# Mutating a nanobody against a nucleoside triphosphate pyrophosphatase

The target was a nucleoside triphosphate pyrophosphatase from unclassified Candidatus Dependentiae: MENILYLGSKSQARRQLLKDAQIKFVLVGQDADESLCDLCETLCETVSKIALYKMEHVVLPDGHHEGEICFVLTADTLTQNRDGSLSGKPTDRAHAISMIKSARAGAVVGTAFCLDKKIFRAGKWTLERRIEKYVDASYELDIQDEWIDIYLEKSFGSVASGAVAIEGYGEQFLKTINGSHSAIVGLPMFELRVAMQEFGFFKF

The starting nanobody, numbered sequentially along its chain: QVQLVESGGGLVQPGRSLRLSCAASGYSISKAFLAWYRQAPGKQRELVASISGTGITFYADSVKGRFTISRDNGKNTVYLQMNSLKPEDTAVYYCNVGSPKYWGQGTQVTVSS

Structure prediction before any mutation:
């Protein structure tokens, strides 16, 4: 019997993390309008609320029978600069360059996920259990001026929060890290595995 | 209303220690990004240390190994332990919440023989 994990995220980095961990998943859409979310709270509060908001707007395929179980994952990632301000994805190239220069002095990434165990009852998915987790990490990403164009071309930096994409090509610019590497990439894999195991997702 | 109140500053001899405290009211610091900044006369305000909601710390190179930032969520207070103080540490020290952005009034630290 194979458990189904639905991933409500457009992030290529999150998909790659799950694929590398050999966790099978099915992509699903989510209709969350994130422009309605306020960045005036703490990093933890902000990403946690956005991850939950995405979960509340996930579009799942219909279940096949009464009592069917599925698992749903959403997440959100923001950076926190050394002055404490929060940053999402770059809006344009100039913004990405500004973020890269700021990151030389260090920053924090915070990622939250929401994991639901759902049961199909009376024609709809109902929530059985929910785990929400927040993980952060600090880093110094030292990309010198002559490397910025190459980095943005060969990494996910142009579409990653804070222009930070340490996986793959970006690894060579990561000067220091303290905390969860995968949380910086976009999904804290250790905490996720623990949560999925608690829900009985894995067979041993 | 949110208030951040620093205390623990004063005059101290080089090589000695001080512990700064910043008590928050009207706002829970339990998951907040907290920082200490300092401003010496004629200089711009600079980041000294920060601590994330989960305990990850940053330090300015000039204070690494000598200063320690910490938090006590039960007392709603952030601390800066300053060891091996040098005359160049002389400044007004400010407590800060990074997001949402709040500032304290500052406390003077003077390191002088």
């Amino acid at each position: 019997m194979e458990n189904i994990l639905y991933l409500g995220s457009k992030s290529q980095a999150r998909r790659q993390l799950l694929k590398d961990a050999q966790i099978k998943f099915v992509l699903v859409g989510q209709d969350a309008d994130e422009s309605l979310c306020d960045l005036c709270e703490t990093l933890c509060e902000t990403v946690s609320k956005i991850a939950l908001y995405k979960m509340e707007h996930v579009v799942l395929p219909d279940g096949h029978h009464e009592g069917e179980i599925c698992f749903v994952l959403t997440a959100d990632t923001l950076t926190q600069n050394r002055d404490g301000s929060l940053s999402g994805k770059p809006t344009d190239r100039a913004h990405a360059i500004s973020m890269i220069k700021s990151a030389r002095a260090g920053a924090v990434v915070g990622t939250a996920f929401c994991l639901d165990k759902k049961i199909f009852r009376a024609g709809k998915w109902t929530l059985e259990r929910r785990i929400e987790k927040y993980v952060d990490a600090s880093y110094e990403l030292d990309i010198q001026d002559e490397w910025i164009d190459i980095y943005l071309e060969k990494s996910f930096g142009s579409v990653a929060s804070g222009a930070v994409a340490i996986e793959g090509y970006g690894e060579q610019f990561l000067k220091t890290i303290n905390g969860s590497h995968s949380a910086i990439v976009g999904l804290p894999m250790f905490e996720l595995r623990v949560a999925m195991q608690e829900f009985g997702f894995f067979k041993f | 209303q949110v208030q951040l109140v620093e205390s623990g500053g004063g005059l101290v001899q080089p090589g000695r220690s001080l512990r700064l405290s910043c008590a928050a009211s009207g706002y829970s610091i339990s998951k907040a990004f907290l920082a200490w900044y300092r401003q010496a006369p004629g200089k711009q305000r600079e980041l000294v240390a920060s601590i994330s909601g989960t305990g990850i710390t940053f330090y300015a190179d000039s204070v690494k190994g000598r200063f320690t930032i910490s938090r006590d969520n039960g007392k709603n207070t952030v601390y800066l332990q300053m060891n091996s103080l040098k005359p160049e540490d002389t400044a007004v020290y400010y407590c800060n919440v990074g997001s949402p952005k709040y500032w304290g009034q500052g406390t003077q630290v003077t390191v002088s023989s």

All structures and binding changes here came from computational predictions, not from measurements.

1. Glycine in place of the nanobody's Ser52, together with serine in place of Phe58, was predicted to diminish binding. In the starting design, Ser52 only grazed the target's Asp136, while Phe58 lay against Gly106, Ala107, Val108 and Ser138. The mutant could not be docked with confidence. Losing the large ring seemed the likelier cause, although these two CDR2 mutations were not separated.

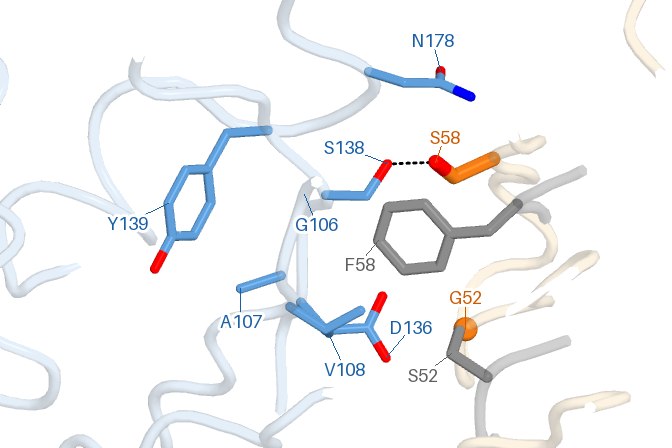
Serine replacing Phe58 and glycine replacing Ser52 near the target's Val108, Asp136 and Ser138, with old side chains gray, new ones orange and target residues blue. Throughout, dashed lines are the polar contacts of just the one model drawn; the text counts only contacts that most of the models share.

2. Leucine in place of Phe58, on its own, scored below the starting design. Again no reliable pose emerged. Leucine is hydrophobic but smaller than phenylalanine and not flat, which suggested that the target surface around Gly106 and Val108 needed more than a greasy side chain.

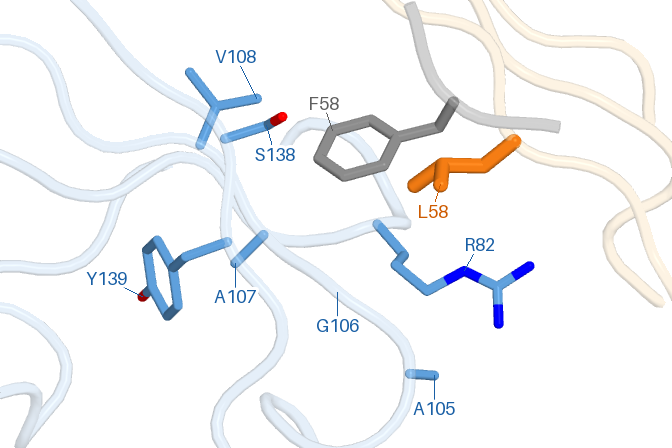
Leucine replacing Phe58, beside the target's Gly106, Ala107, Val108 and Ser138.

3. Tryptophan in place of Phe58 and asparagine in place of Gly98, in CDR3, were expected to enhance affinity, and this mutant became the working design. Trp58 traded the old ring's contacts for packing against the target's Arg82 and a hydrogen bond to the backbone of Ala105, a bond phenylalanine's side chain cannot donate. Asn98 met the target's Glu41, where glycine had only brushed Asp83, Gly84 and Ser85. The nanobody's Tyr27 also gained a hydrogen bond to Glu41, while Ser99 and Pro100 let go of that residue. Either mutation could have driven the gain.

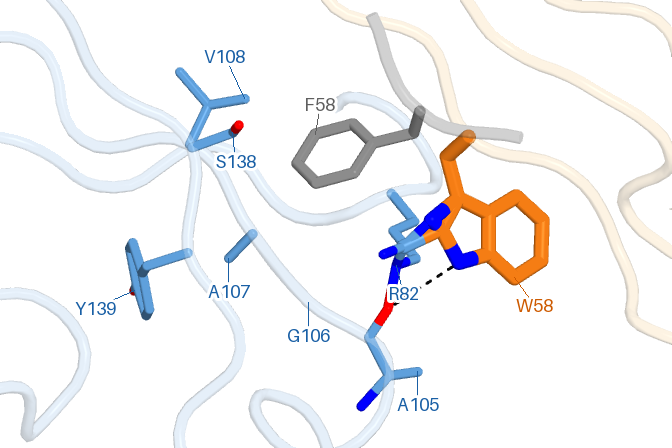
Tryptophan replacing Phe58, with the target's Arg82, Ala105 and Val108.

4. With aspartate in place of Trp58, the mutant scored far below the working design. No dependable pose remained. A negative charge might seem a natural partner for the target's Arg82, but aspartate offers neither a broad face to pack against it nor a hydrogen bond donor for the Ala105 backbone.

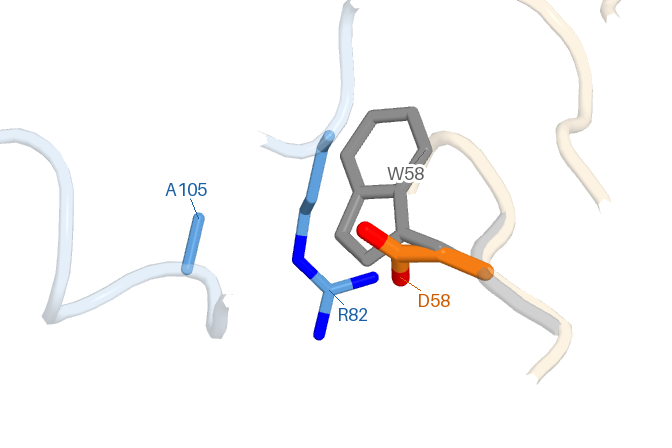
Aspartate replacing Trp58, overlaid on the earlier pose near the target's Arg82 and Ala105.

5. Serine in place of Thr54, in CDR2, plus phenylalanine in place of Trp58 was computed to be unfavorable. Serine kept threonine's hydrogen bond to the target's Asp136 but, lacking the methyl group, no longer packed there. Phe58 touched the target's Arg82, Gly106, Ala107 and Val108, yet gave up the bond to Ala105. Touching more residues did not appear to make up for these losses.

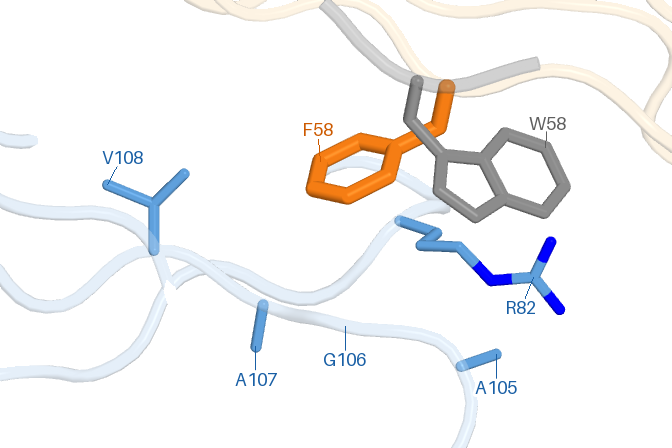
Phenylalanine replacing Trp58, among the target's Arg82, Ala105, Gly106 and Val108.

6. Histidine in place of Thr54 and asparagine in place of Pro100 were predicted to boost binding, and both were carried forward. His54 lost threonine's hydrogen bond to the target's Asp136 but spread across Val108, Asp136 and Ser138, and the nanobody's Phe33 picked up Arg82. Position 100, in CDR3, had no lasting contact before or after. The wider reach of histidine was a plausible explanation, though removing proline might have helped through loop shape.

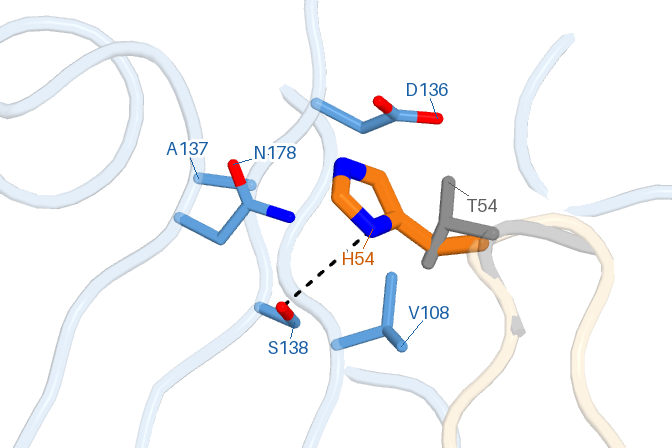
Histidine replacing Thr54 near the target's Val108, Asp136 and Ser138, with the old nanobody overlaid on the new pose.

7. The next mutant had tyrosine in place of Phe33, phenylalanine in place of Asn98 and serine in place of Tyr102. It was expected to reduce affinity sharply. Phe33, in CDR1, had rested on the target's Gln80, Arg82, Asp83 and Gly84, while Asn98 and Tyr102 both met Glu41, the tyrosine with a hydrogen bond. Disturbing both patches at once left no trustworthy pose and no way to single out a cause.

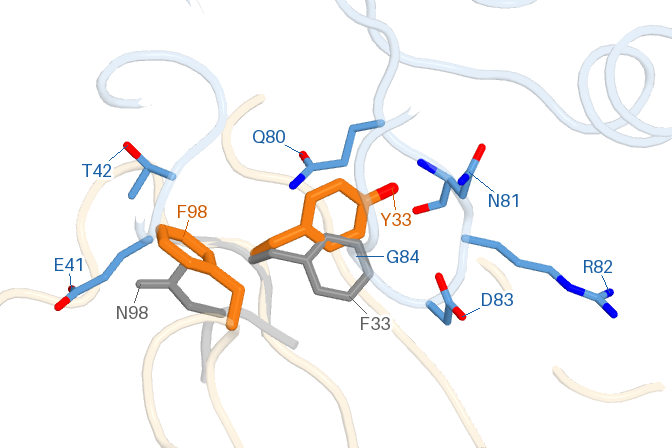
Tyrosine replacing Phe33 and phenylalanine replacing Asn98, overlaid on the earlier pose by the target's Glu41 and Gln80 to Gly84.

8. Glycine in place of Ser50, in CDR2, combined with leucine in place of Asn98, was computed to be strongly unfavorable. The model could not settle on a pose. Glycine removed the hydroxyl that had bonded to the backbone of the target's Arg82, and leucine brought a nonpolar group to the site beside the charged Glu41. Either could have been costly.

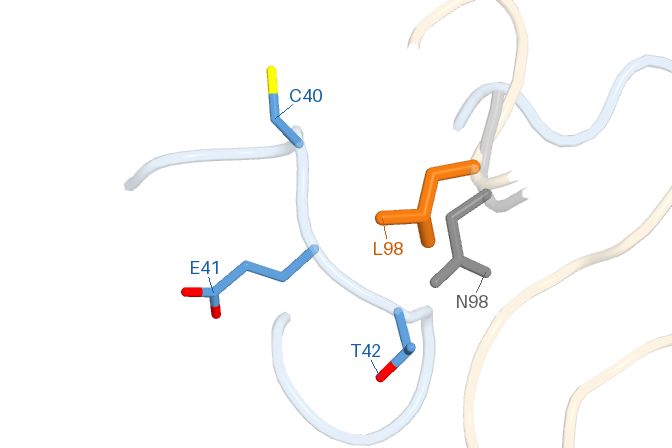
Leucine replacing Asn98, near the target's Cys40, Glu41 and Thr42.

9. Threonine in place of Ile56, phenylalanine in place of Trp58 and valine in place of Asn98 together scored below the working design. Position 56, in CDR2, shifted from the target's Gly106 and Ser138 to Val108 and Ser138. Phe58 still packed against Arg82 and Val98 against Glu41, but the nanobody's Lys101 lost its Glu41 contact. These modest differences did not clearly explain the drop.

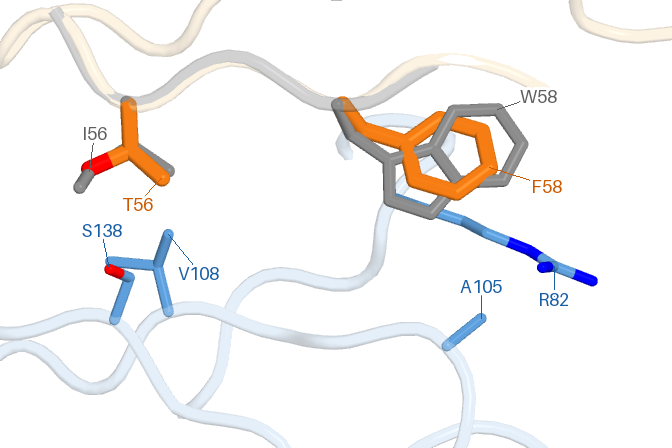
Threonine replacing Ile56 and phenylalanine replacing Trp58 near the target's Arg82, Val108 and Ser138, with the old nanobody overlaid on the new pose.

10. A large loss of binding was predicted for isoleucine in place of Ser50 with asparagine in place of Tyr102. Ser50 had hydrogen bonded to the target's Arg82 backbone, and Tyr102 to Glu41. Isoleucine has no hydroxyl, and asparagine probably lacked tyrosine's reach. The mutant had no convincing pose.

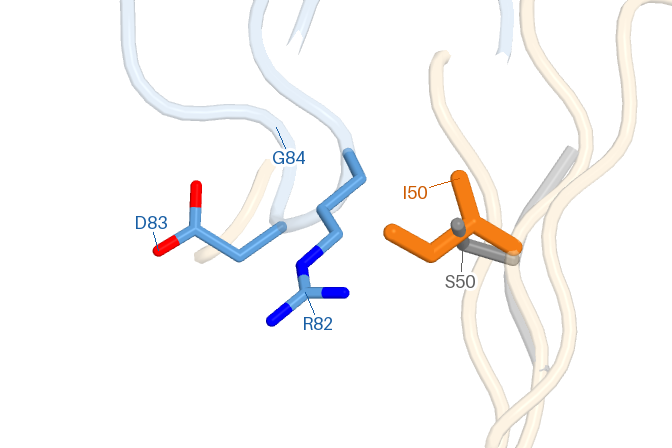
Isoleucine replacing Ser50, overlaid on the earlier pose beside the target's Arg82, Asp83 and Gly84.

11. Asparagine in place of Ser52 was expected to reduce affinity. Both side chains only skimmed the target's Gln80 and Val108, but the nanobody's nearby His54 lost its contact with Ser138. The larger side chain may have nudged CDR2 without adding anything of its own.

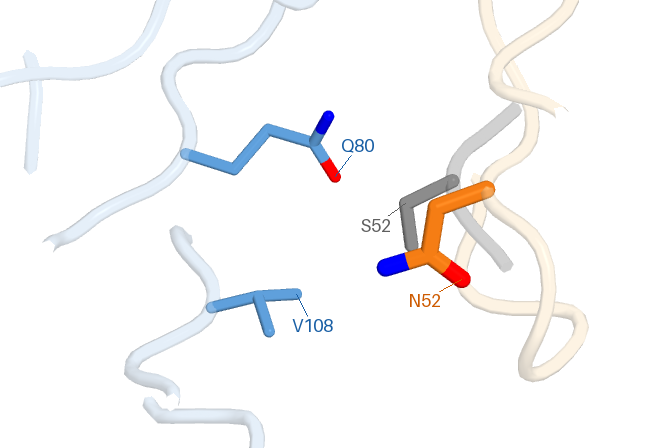
Asparagine replacing Ser52, with the target's Gln80 and Val108.

12. Glutamate in place of both Trp58 and Asn98 scored far below the working design. No binding mode was predicted with confidence. As with aspartate, an acid at position 58 removed the ring that had lain against the target's Arg82. The second glutamate may also have been repelled by the target's Glu41.

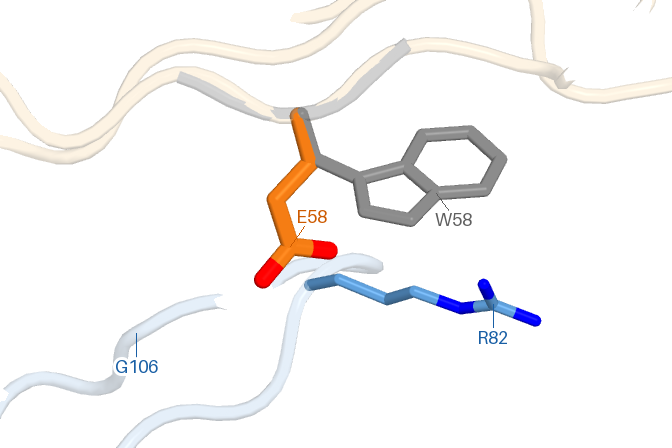
Glutamate replacing Trp58, overlaid on the earlier pose near the target's Arg82 and Gly106.

13. Glycine in place of both His54 and Ser99 was predicted to diminish binding. Gly54 exchanged histidine's packing for a backbone hydrogen bond to the target's Asp136. In CDR3, Gly99 lost serine's bond to the Asp83 backbone and its packing on Gly84. The pose shifted: Asn98 gained a bond to the target's Glu41 backbone, but the nanobody's Phe33 and Ser50 lost Arg82, and Leu47 lost Asp83. That looser grip on the target's loop probably mattered.

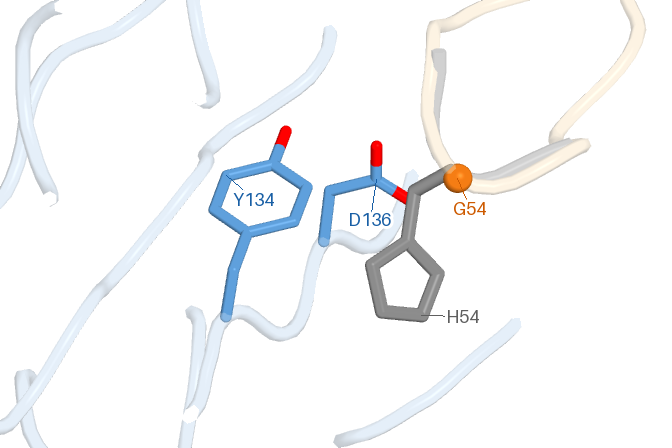
Glycine replacing His54 near the target's Tyr134 and Asp136, with the old nanobody overlaid on the new pose.

14. Threonine in place of Ile56, this time alone, was computed to be favorable and joined the working design. Isoleucine had packed against the target's Gly106 and Ser138. Threonine, similarly branched but carrying a hydroxyl, kept the Ser138 contact and added a hydrogen bond to it. The nanobody's Trp58 also bonded to the Ala105 backbone again and settled against Gly106 and Ala107. The drop in mutant 9 therefore probably came from its mutations at 58 or 98.

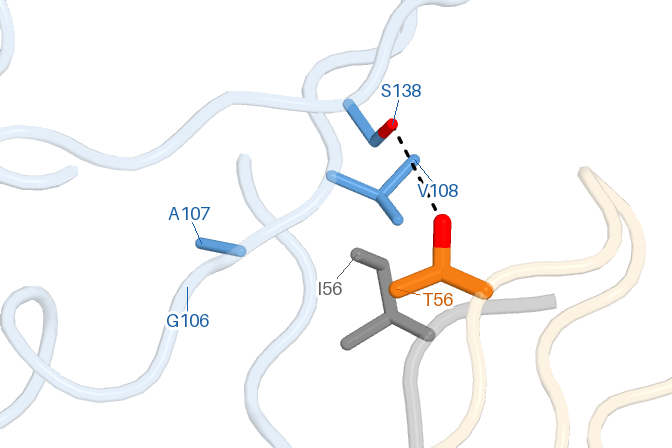
Threonine replacing Ile56, beside the target's Gly106, Val108 and Ser138.

15. Serine in place of Ala32, histidine in place of Phe33 and glycine in place of His54 scored above the working design, and all three were kept. Position 32 hardly touched the target's Thr42 either way. His33 preserved the ring's packing on Gln80, Asp83 and Gly84 and added hydrogen bonds to the backbone of Arg82 and Gly84. Gly54 gave up histidine's packing and its bonds to the target's Asp136 and Asn178, while Trp58 lost its Ala105 bond and its packing on Gly106 and Ala107. The new bonds from His33 were the most plausible source of the gain, though that mutation was not isolated.

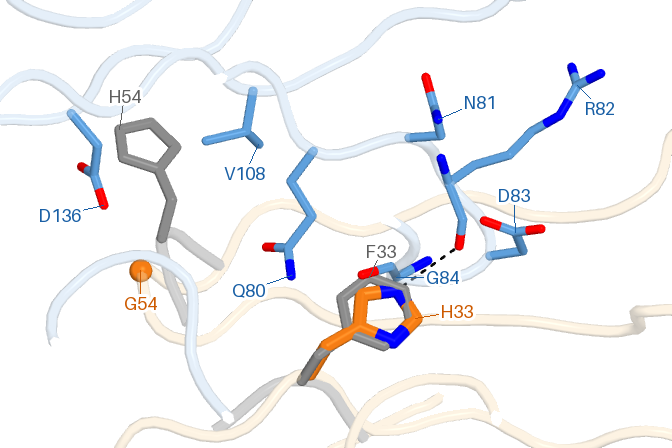
Histidine replacing Phe33 and glycine replacing His54, with the target's Gln80, Arg82, Gly84 and Asp136.

16. Phenylalanine in place of both His33 and Trp58 was expected to reduce affinity greatly. Phe33 covered the same stretch of the target but could not form histidine's two backbone hydrogen bonds. Phe58 kept the target's Arg82 and swapped Ala105 for Gly106 and Ala107. With plenty of packing left, the result suggested that the nitrogen-containing rings supplied something phenylalanine could not, at one position or both.

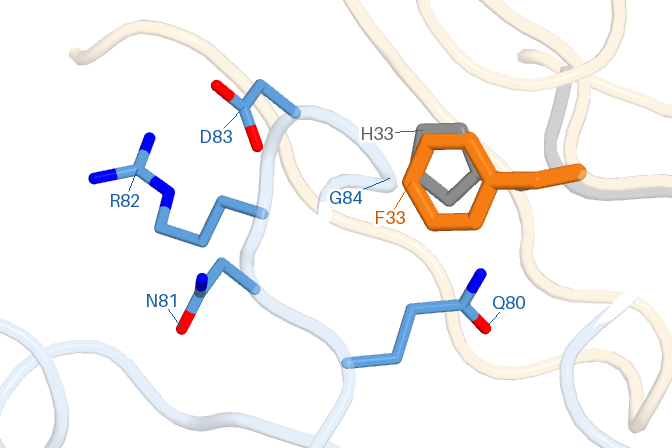
Phenylalanine replacing His33, against the target's Gln80, Arg82, Asp83 and Gly84.

17. Proline in place of Lys31, in CDR1, along with isoleucine in place of Asn98, was predicted to diminish binding severely. The mutant's placement on the target became uncertain. Lys31 had made only glancing contact with the target's Thr42 and Cys44, but proline could have distorted the nanobody's loop. Isoleucine again set a nonpolar side chain where asparagine had met Glu41.

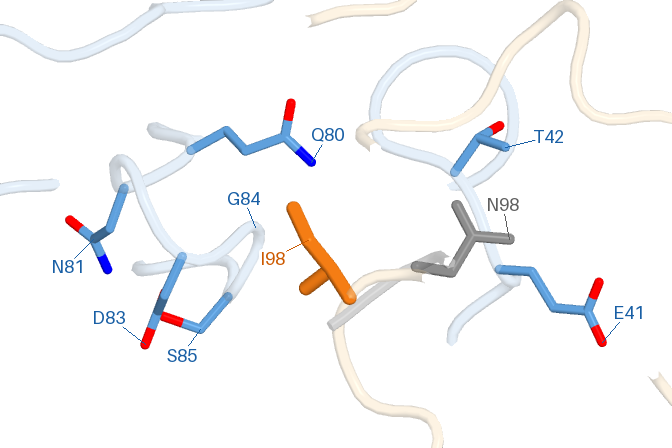
Isoleucine replacing Asn98, overlaid on the earlier pose near the target's Glu41, Asp83 and Gly84.

18. Lysine in place of Ser50 and threonine in place of Ser52 were computed to be highly unfavorable. No credible pose was found. Lysine replaced the short hydroxyl bonded to the target's Arg82 backbone with a long, positive side chain that arginine might repel. Threonine added bulk where serine had only just reached the target's Gln80 and Val108.

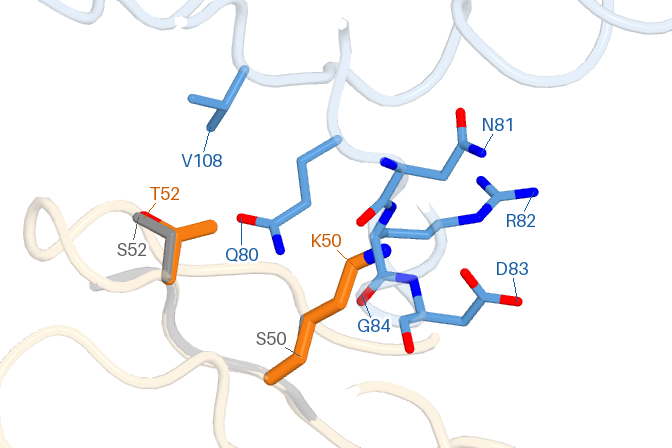
Lysine replacing Ser50 and threonine replacing Ser52, overlaid on the earlier pose by the target's Gln80, Arg82 and Val108.

Mutant 15 was the best design overall, with a confidently modelled interface and predicted binding far above the start. It carried Ser32, His33, Gly54, Thr56, Trp58, Asn98 and Asn100.

Its sequence was: QVQLVESGGGLVQPGRSLRLSCAASGYSISKSHLAWYRQAPGKQRELVASISGGGTTWYADSVKGRFTISRDNGKNTVYLQMNSLKPEDTAVYYCNVNSNKYWGQGTQVTVSS

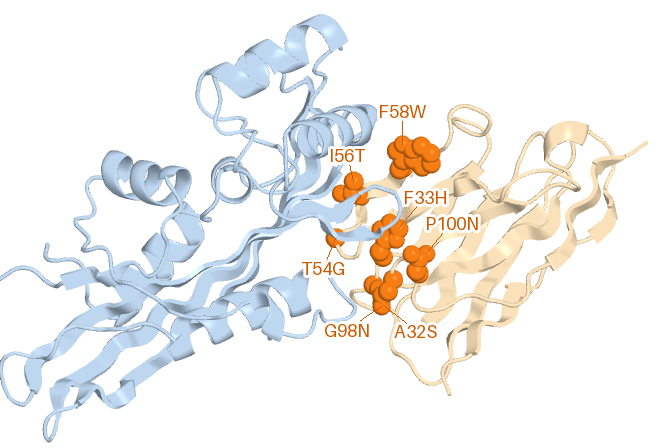
The whole final complex, with the target pale blue, the nanobody pale orange and side chains that differ from the start as orange spheres.

Taken together, the predictions favored a binder that gripped three parts of the target. Along the target's Gln80 to Gly84, they favored small or ring-shaped polar groups that could bond to the backbone, namely His33 and Ser50, supported by packing from Leu47 and Ser99. Across the target's Arg82, Ala105, Val108 and Ser138, they favored a large aromatic at 58, preferably tryptophan, beside a small polar threonine at 56. Around the target's Glu41, they favored polar partners: Tyr27 and Tyr102 for hydrogen bonds, with Asn98 and Lys101 alongside. Position 54 could do without a side chain in the final setting, and 100 made no steady contact.

The predictions argued against small, aliphatic or acidic residues at 58 and extra bulk at 52. Mutants that replaced Ser50 or Tyr102, or put a hydrophobic or acidic residue at 98, also consistently scored lower, although each of those mutations came paired with others.